Q: What surface does this minibinder cover on its target, a beta-lactamase hydrolase-like protein phosphatase-like domain-containing protein from Burkholderiales?

Target: MKFIKNLFKTEGVMSLPISCHNAQFGTLGQIEPIHLAEIAKQGYKSVINNRPDGEGGPDQPKNADIQAEAEKLGLNYAYLPVVSGAITPEQVIEMARLLATMPEPVLAFCRSGARSTNLYQLALQVR

Starting binder: GKEDERKIEKLRKQVLKLVKKNKKLKKELEKHPKDLKIVKKLLRMMGKNLKRMKKLLERIEAIPGGEDEEDIANAVSNNQFYVILNEKLFKASQ

Predicted complex (target, then binder):
């Protein structure tokens, strides 16, 4: 019953496709502010947004709106946008700094999660 | 559509060819890490290939569905990270 109820959650966050890389770090595709309550409920303490504002057009949730809801819920929040195909060493170093300093577990998101995953893997290499 | 998929496939293959070229250049650079003349030349060659990869990726992403070629985008990012990092290290050694 609990598994079935989670599939039909009222907030539209049923089956949030979080890729759990380990107990301390997960990735997800683009979220809406409404998803942050479930993210917090699952135990995440910090959120990193890796998707530049405007990338998906006018329907993409704005970073400011996601950040406001995250902070309202007591989540630590960072905006570290990286352009697809154009990750820089400075961005990797900043990601490593965030991972070392933000309360764990950390959830990072972009359009699909793939860019956030790659940035994480690169950040592990420079630490 | 099918024509868009064919265009994406052609561009994807061109990116992968350049990625393979830079893998070979990376291996050669790592054999001669202290020869500044060789390092400078190889980074220049890798940088030219990277610029072309980035232009091809822009073309892929402009096609409907091309934004789903995330493995290609990540390969280009890994190349950019490597090239920029090593260019900065080379300049710092001058």
């Amino acid at each position: 019953m609990k598994f079935i109820k989670n599939l039909f959650k009222t907030e539209g966050v049923m089956s949030l496709p979080i890729s759990c890389h380990n107990a301390q770090f997960g990735t997800l595709g683009q979220i809406e502010p409404i998803h942050l309550a479930e993210i917090a409920k699952q135990g995440y303490k910090s959120v990193i947004n890796n998707r530049p504002d405007g990338e998906g057009g006018p329907d993409q949730p704005k970073n400011a709106d996601i950040q406001a809801e995250a902070e309202k819920l007591g989540l630590n929040y960072a905006y570290l946008p990286v352009v697809s195909g154009a990750i820089t060493p400075e961005q990797v170093i900043e990601m490593a700094r965030l991972l070392a300093t933000m309360p764990e577990p950390v959830l990072a998101f972009c359009r699909s999660g793939a860019r956030s995953t790659n940035l994480y893997q690169l950040a592990l290499q420079v630490r | 559509g099918k024509e868009d998929e064919r265009k994406i496939e052609k561009l994807r293959k061109q990116v992968l060819k350049l990625v393979k070229k830079n893998k070979k250049l990376k291996k050669e650079l790592e054999k001669h890490p202290k020869d500044l003349k060789i390092v400078k030349k190889l980074l220049r060659m890798m940088g030219k290939n990277l610029k072309r990869m980035k232009k091809l990726l822009e073309r892929i992403e402009a096609i409907p569905g091309g934004e789903d070629e995330e493995d290609i985008a990540n390969a280009v990012s890994n190349n950019q990270f490597y090239v920029i990092l090593n260019e900065k290290l080379f300049k710092a050694s001058q």

A: It covers two target loops, Val83 to Thr88 and Arg111 to Ser112, and the adjoining helices, which carry Pro89, Glu90, Val92, Ala114, Asn118 and Leu122. The binder's third helix makes most of the contact, joined by its second helix and the loop between them. All the structures and effects here are computed predictions, evaluated where the proteins meet, rather than measurements.

Q: Each step edits the best design so far, the parent. What does Phe81→Leu do?

A: It is expected to reduce affinity sharply. The binder's Phe81, on the third helix, rests against the target's Pro89, Val92 and Leu122, and with leucine no reliable binding arrangement emerges. The smaller side chain probably cannot cover this hydrophobic patch.

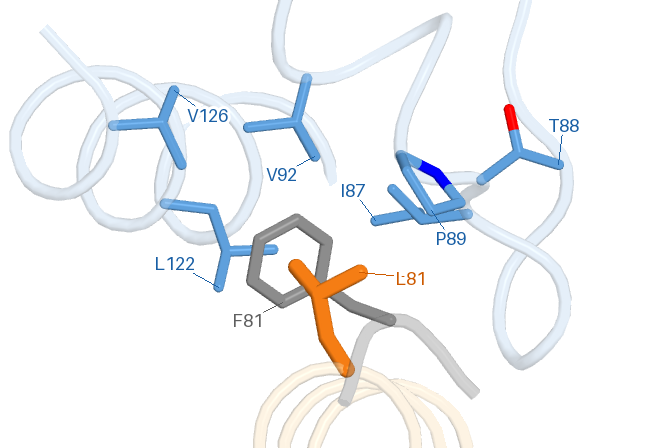
Phe81→Leu near Pro89, Val92 and Leu122, with the old side chain gray, the new one orange and target residues blue. The close-ups each come from a single predicted structure, whose polar contacts are dashed; the discussion ignores those that don't recur across predictions.

Q: And Ala73→Tyr?

A: Predicted affinity is far lower. Ala73, also on the third helix, only grazes the target's Ser84 and Gly85, and tyrosine leaves the binder's placement uncertain. There may be no room for a ring so near the loop.

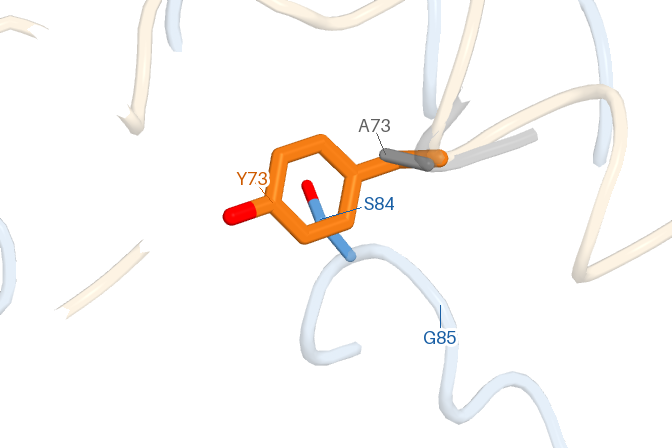
Ala73→Tyr beside target Ser84 and Gly85.

Q: What about Gln80→Asn?

A: This is expected to enhance affinity greatly, and it becomes the parent. Both amides lie against the target's Ala86 and hydrogen-bond to the backbone of Ala86 and Ile87. What is new is a backbone-to-backbone hydrogen bond between binder Phe81 and target Ile87, suggesting that the shorter side chain lets the helix settle closer.

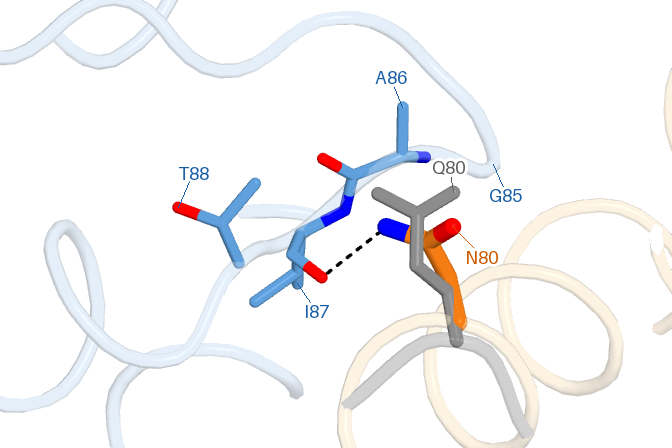
Gln80→Asn beside target Ala86 and Ile87.

Q: How do Lys54→Tyr and Phe81→Gln fare together?

A: They are expected to hurt badly. Lys54, on the second helix, only brushes the target's Gly85, while Phe81 covers the hydrophobic patch; the variant has no dependable fit. Polar glutamine seems ill suited to that patch, but this step cannot separate the edits.

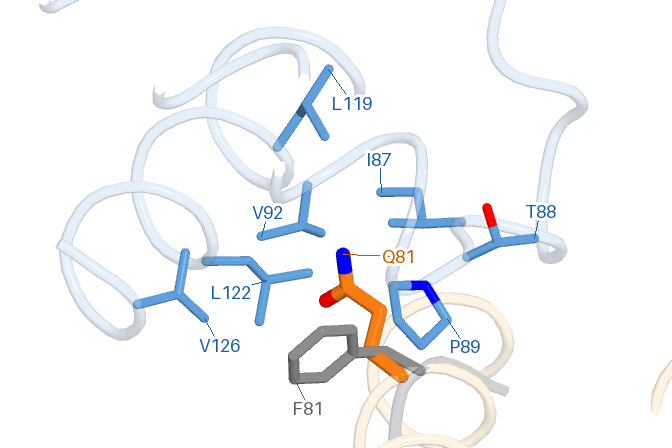
Phe81→Gln, overlaid on the parent's pose, near target Pro89, Val92 and Leu122.

Q: And Ser77→Gln with Asn80→Tyr?

A: Predicted affinity is much lower. Ser77 and Asn80 both hydrogen-bond to the target's loop backbone, and with these replacements the binder cannot be placed with confidence. Both new residues are larger, so either could crowd the loop.

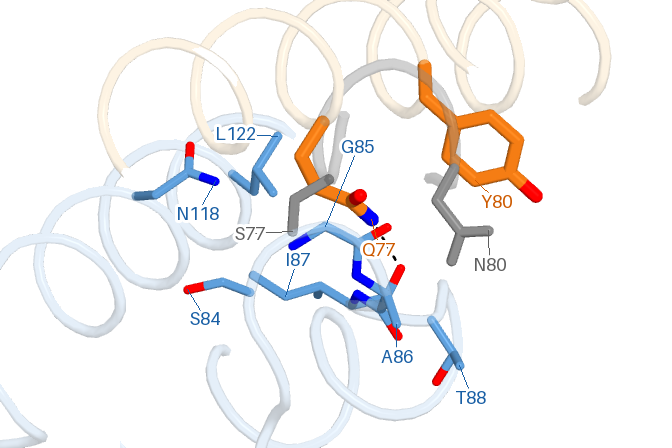
Ser77→Gln and Asn80→Tyr along target Gly85, Ala86 and Ile87.

Q: What does Ser77→Asp do?

A: It is expected to reduce affinity severely. Aspartate keeps serine's hydrogen bonds to the target backbone at Gly85, Ala86 and Ile87, but its neighbours shift. The binder loses Glu61's hydrogen bond to Ser84, Asn80's to Ala86 and Val76's packing on Gly85, although Ala73 now meets Ser84 and Phe81 reaches Val126. Burying a charge against the loop may be costly.

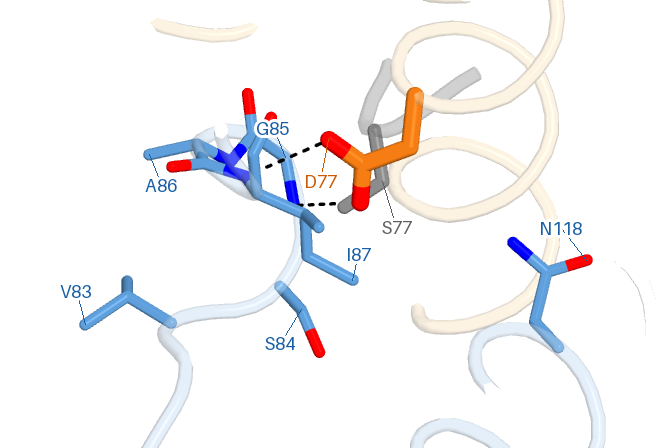
Ser77→Asp beside target Ser84, Gly85, Ala86 and Ile87.

Q: What about Glu70→Met?

A: Predicted affinity is lower. Glu70, early in the third helix, forms a salt bridge with the target's Arg111, hydrogen-bonds to Ser112 and touches Ala114. Methionine keeps only the Ala114 contact, and binder Ser77 and Phe81 lose their hydrogen bonds to Ile87. This polar site appears to suit a carboxylate.

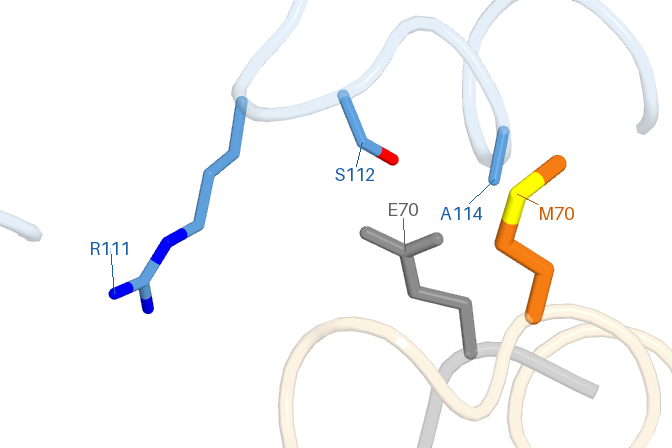
Glu70→Met near target Arg111, Ser112 and Ala114.

Q: And Asn78→Phe?

A: That is expected to hurt a great deal. Asn78 hydrogen-bonds from the third helix to the target's Asn118, and the variant gives no trustworthy complex. Phenylalanine cannot make that bond and may also be too bulky.

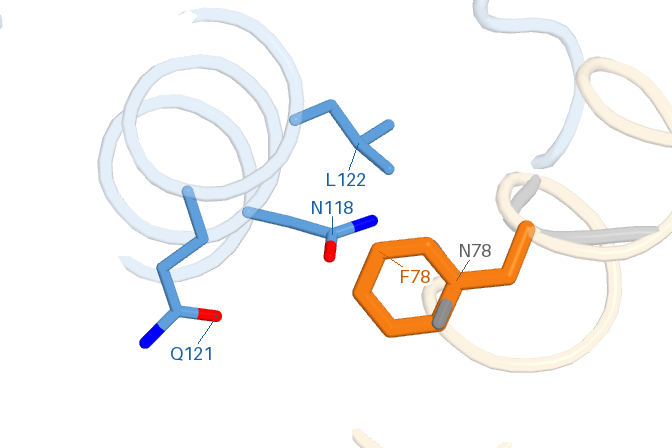
Asn78→Phe, overlaid on the parent's pose, near target Asn118, Gln121 and Leu122.

Q: How does Lys54→Ile fare?

A: Its predicted affinity is far lower, and the binder's position becomes uncertain. Lysine's glancing contact with the target's Gly85 does not explain so large an effect.

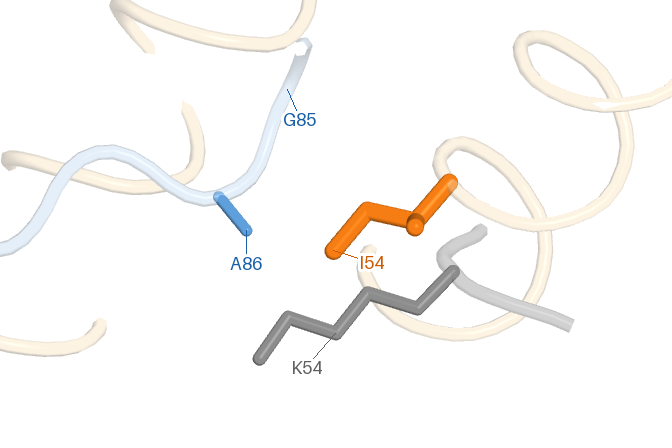
Lys54→Ile near target Gly85 and Ala86.

Q: What happens with Glu70→Lys?

A: It is expected to reduce affinity markedly. Lysine still touches the target's Ala114 but loses the bonds to Arg111 and Ser112. Its positive charge probably repels Arg111, which would explain a larger penalty than methionine's.

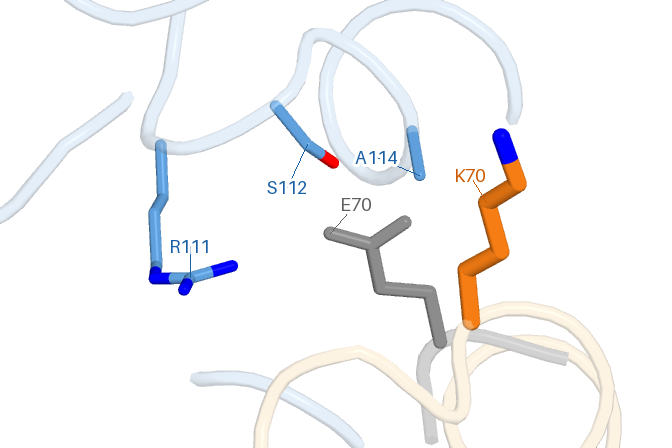
Glu70→Lys near target Arg111, Ser112 and Ala114.

Q: And Asn74→Ile?

A: Predicted affinity is much lower. In the parent, Asn74 on the third helix lies against the target's Asn118; with isoleucine, no convincing arrangement appears. A branched, nonpolar side chain may sit poorly beside that amide.

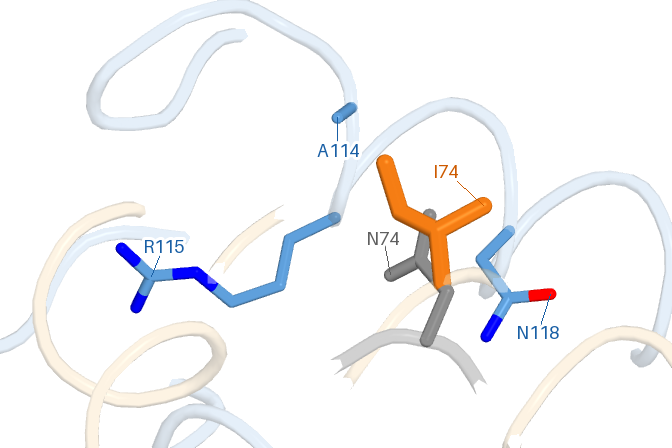
Asn74→Ile, overlaid on the parent's pose, near target Ala114, Arg115 and Asn118.

Q: What about Asn74→Asp?

A: This too is expected to hurt badly, again with no reliable placement against Asn118. Aspartate nearly matches asparagine in shape, so size alone seems insufficient. Like isoleucine, it lacks a side-chain hydrogen-bond donor, which may matter here.

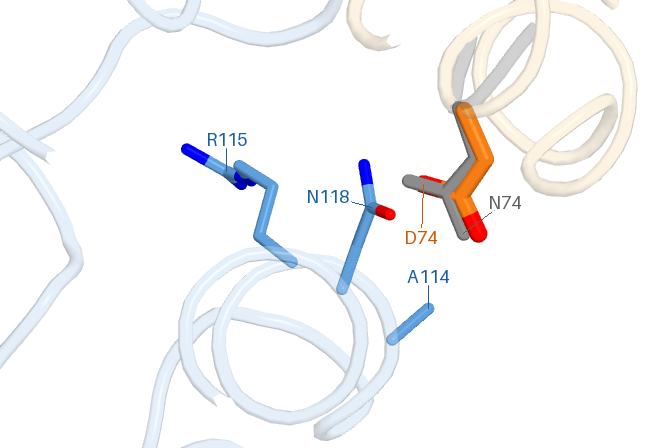
Asn74→Asp near target Ala114, Arg115 and Asn118.

Q: What does Glu67→Gly do?

A: It is expected to reduce affinity greatly. This binder loop residue keeps its backbone hydrogen bond to the target's Arg111 but no longer packs against it. Glycine also removes a nearby negative charge and may loosen the loop.

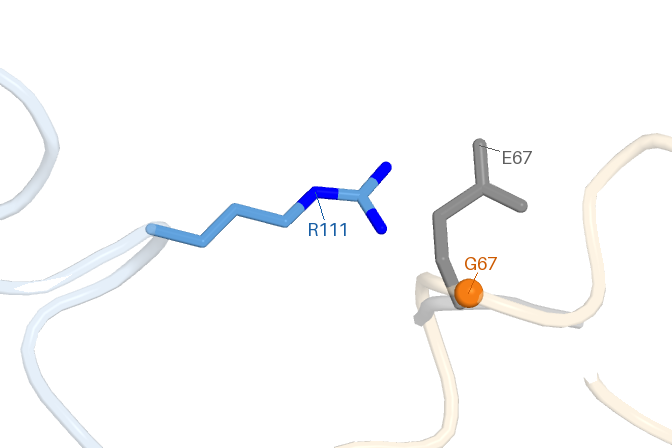
Glu67→Gly beside target Arg111.

Q: And Asn74→Ala with Asn80→Gln?

A: Predicted affinity is far lower. Both positions keep their contacts, but the binder loses Glu61's hydrogen bond to Ser84, Ser77's to Ile87 and Glu67's packing on Arg111, while Ala73 gains contact with Ser84 and Phe81 with Val126. Glutamine at 80 ranks well below asparagine on its own, so it likely contributes; alanine's share is unknown.

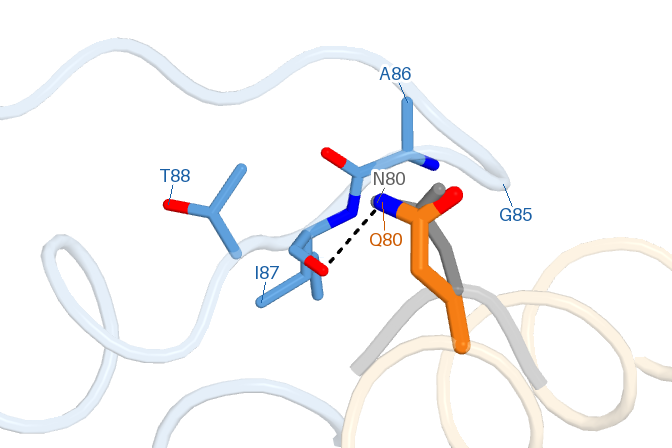
Asn80→Gln beside target Ala86 and Ile87.

Q: How does Phe81→Tyr fare?

A: It is expected to help, and is carried forward. Tyrosine keeps the packing on the target's Pro89, Val92 and Leu122 and the backbone bond to Ile87, while binder Asn74 regains a hydrogen bond to the Ala114 backbone, present in the starting design. The patch seems to favor an aromatic ring, though no contact shows a role for the hydroxyl.

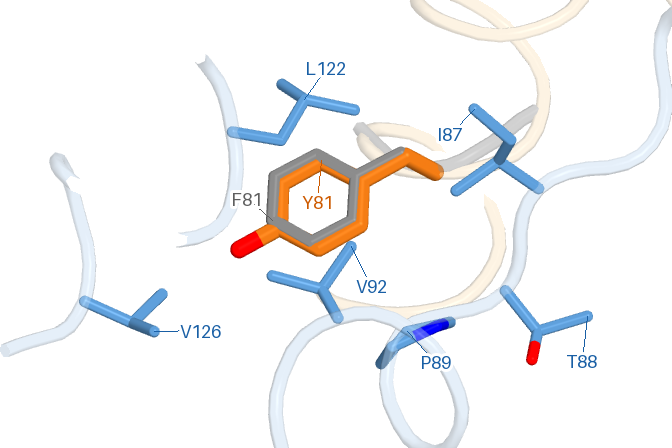
Phe81→Tyr near target Pro89, Val92 and Leu122.

Q: What about Glu58→Arg?

A: Predicted affinity is higher, making this the parent. Glu58, on the second helix, has no lasting contact with the target, whereas arginine hydrogen-bonds to the backbone of Ser84. Its longer reach and ability to donate hydrogen bonds probably allow this.

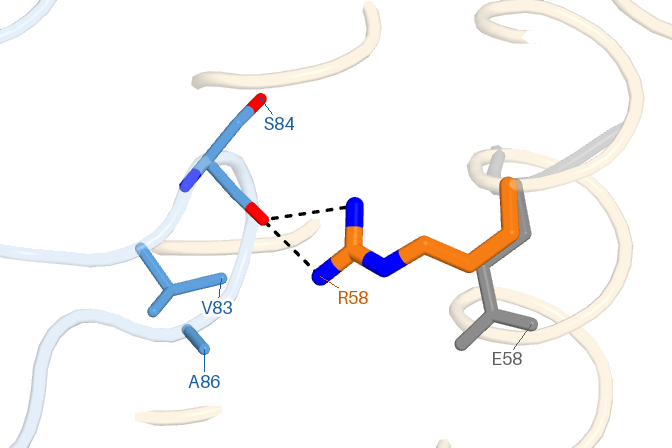
Glu58→Arg near target Val83, Ser84 and Ala86.

Q: And Glu70→Asp with Ile84→Leu?

A: The pair is expected to enhance affinity, and both are kept. Asp70 gives up the salt bridge to the target's Arg111 but retains its charge, the Ser112 hydrogen bond and the Ala114 contact. Further along the third helix, Leu84 touches target Thr88 as well as Pro89, where isoleucine meets only Pro89. Broader packing may offset the lost bridge, but neither edit can be credited alone.

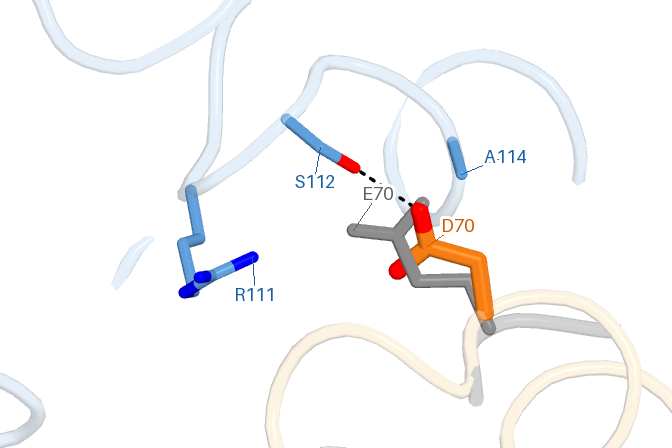
Glu70→Asp near target Arg111, Ser112 and Ala114.

Q: What do Arg58→Gln and Ser77→His do?

A: Together they are expected to hurt severely, so the parent stands. Arg58 and Ser77 both bond to the target's loop backbone, and the variant has no dependable fit. Histidine may crowd the loop and glutamine may fall short of Ser84, but their effects are not separated.

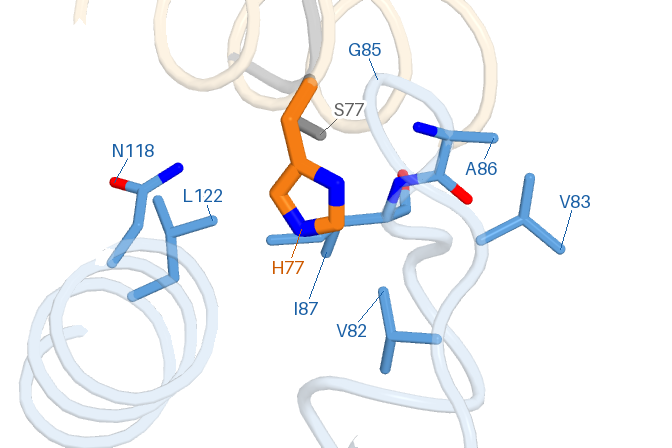
Ser77→His, overlaid on the parent's pose, near target Gly85, Ala86 and Ile87.

Q: Which design ranks best overall?

A: The one carrying Glu58→Arg, Glu70→Asp, Gln80→Asn, Phe81→Tyr and Ile84→Leu. Its predicted affinity is far higher than the starting binder's, and its interface is modelled with confidence.

Its sequence: GKEDERKIEKLRKQVLKLVKKNKKLKKELEKHPKDLKIVKKLLRMMGKNLKRMKKLLRRIEAIPGGEDEDDIANAVSNNNYYVLLNEKLFKASQ

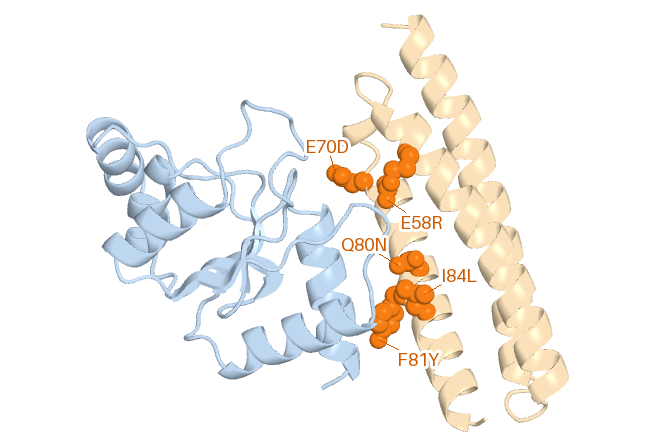
The whole complex, with the target pale blue, the binder pale orange and side chains that differ from the start as orange spheres.

Q: What does this target want from a binder?

A: Along the target loop from Ser84 to Ile87, the predictions favor hydrogen bonds to the backbone: compact, neutral Ser77 and Asn80 from close by, and Arg58 from the second helix. For the hydrophobic patch around Pro89, they favor an aromatic residue at binder position 81, tyrosine ahead of phenylalanine, with Leu84 and Leu85 alongside in the best design.

Near the target's Arg111 and Ser112, they favor acidic side chains at binder positions 67 and 70, with Asp68 supplying a salt bridge. Opposite Asn118, they favor asparagine at 74 and 78. They weigh against bulk at 73 or 78, charge and probably bulk at 77, a nonpolar or positive residue at 70, glycine at 67, isoleucine at 54, and losing the ring at 81.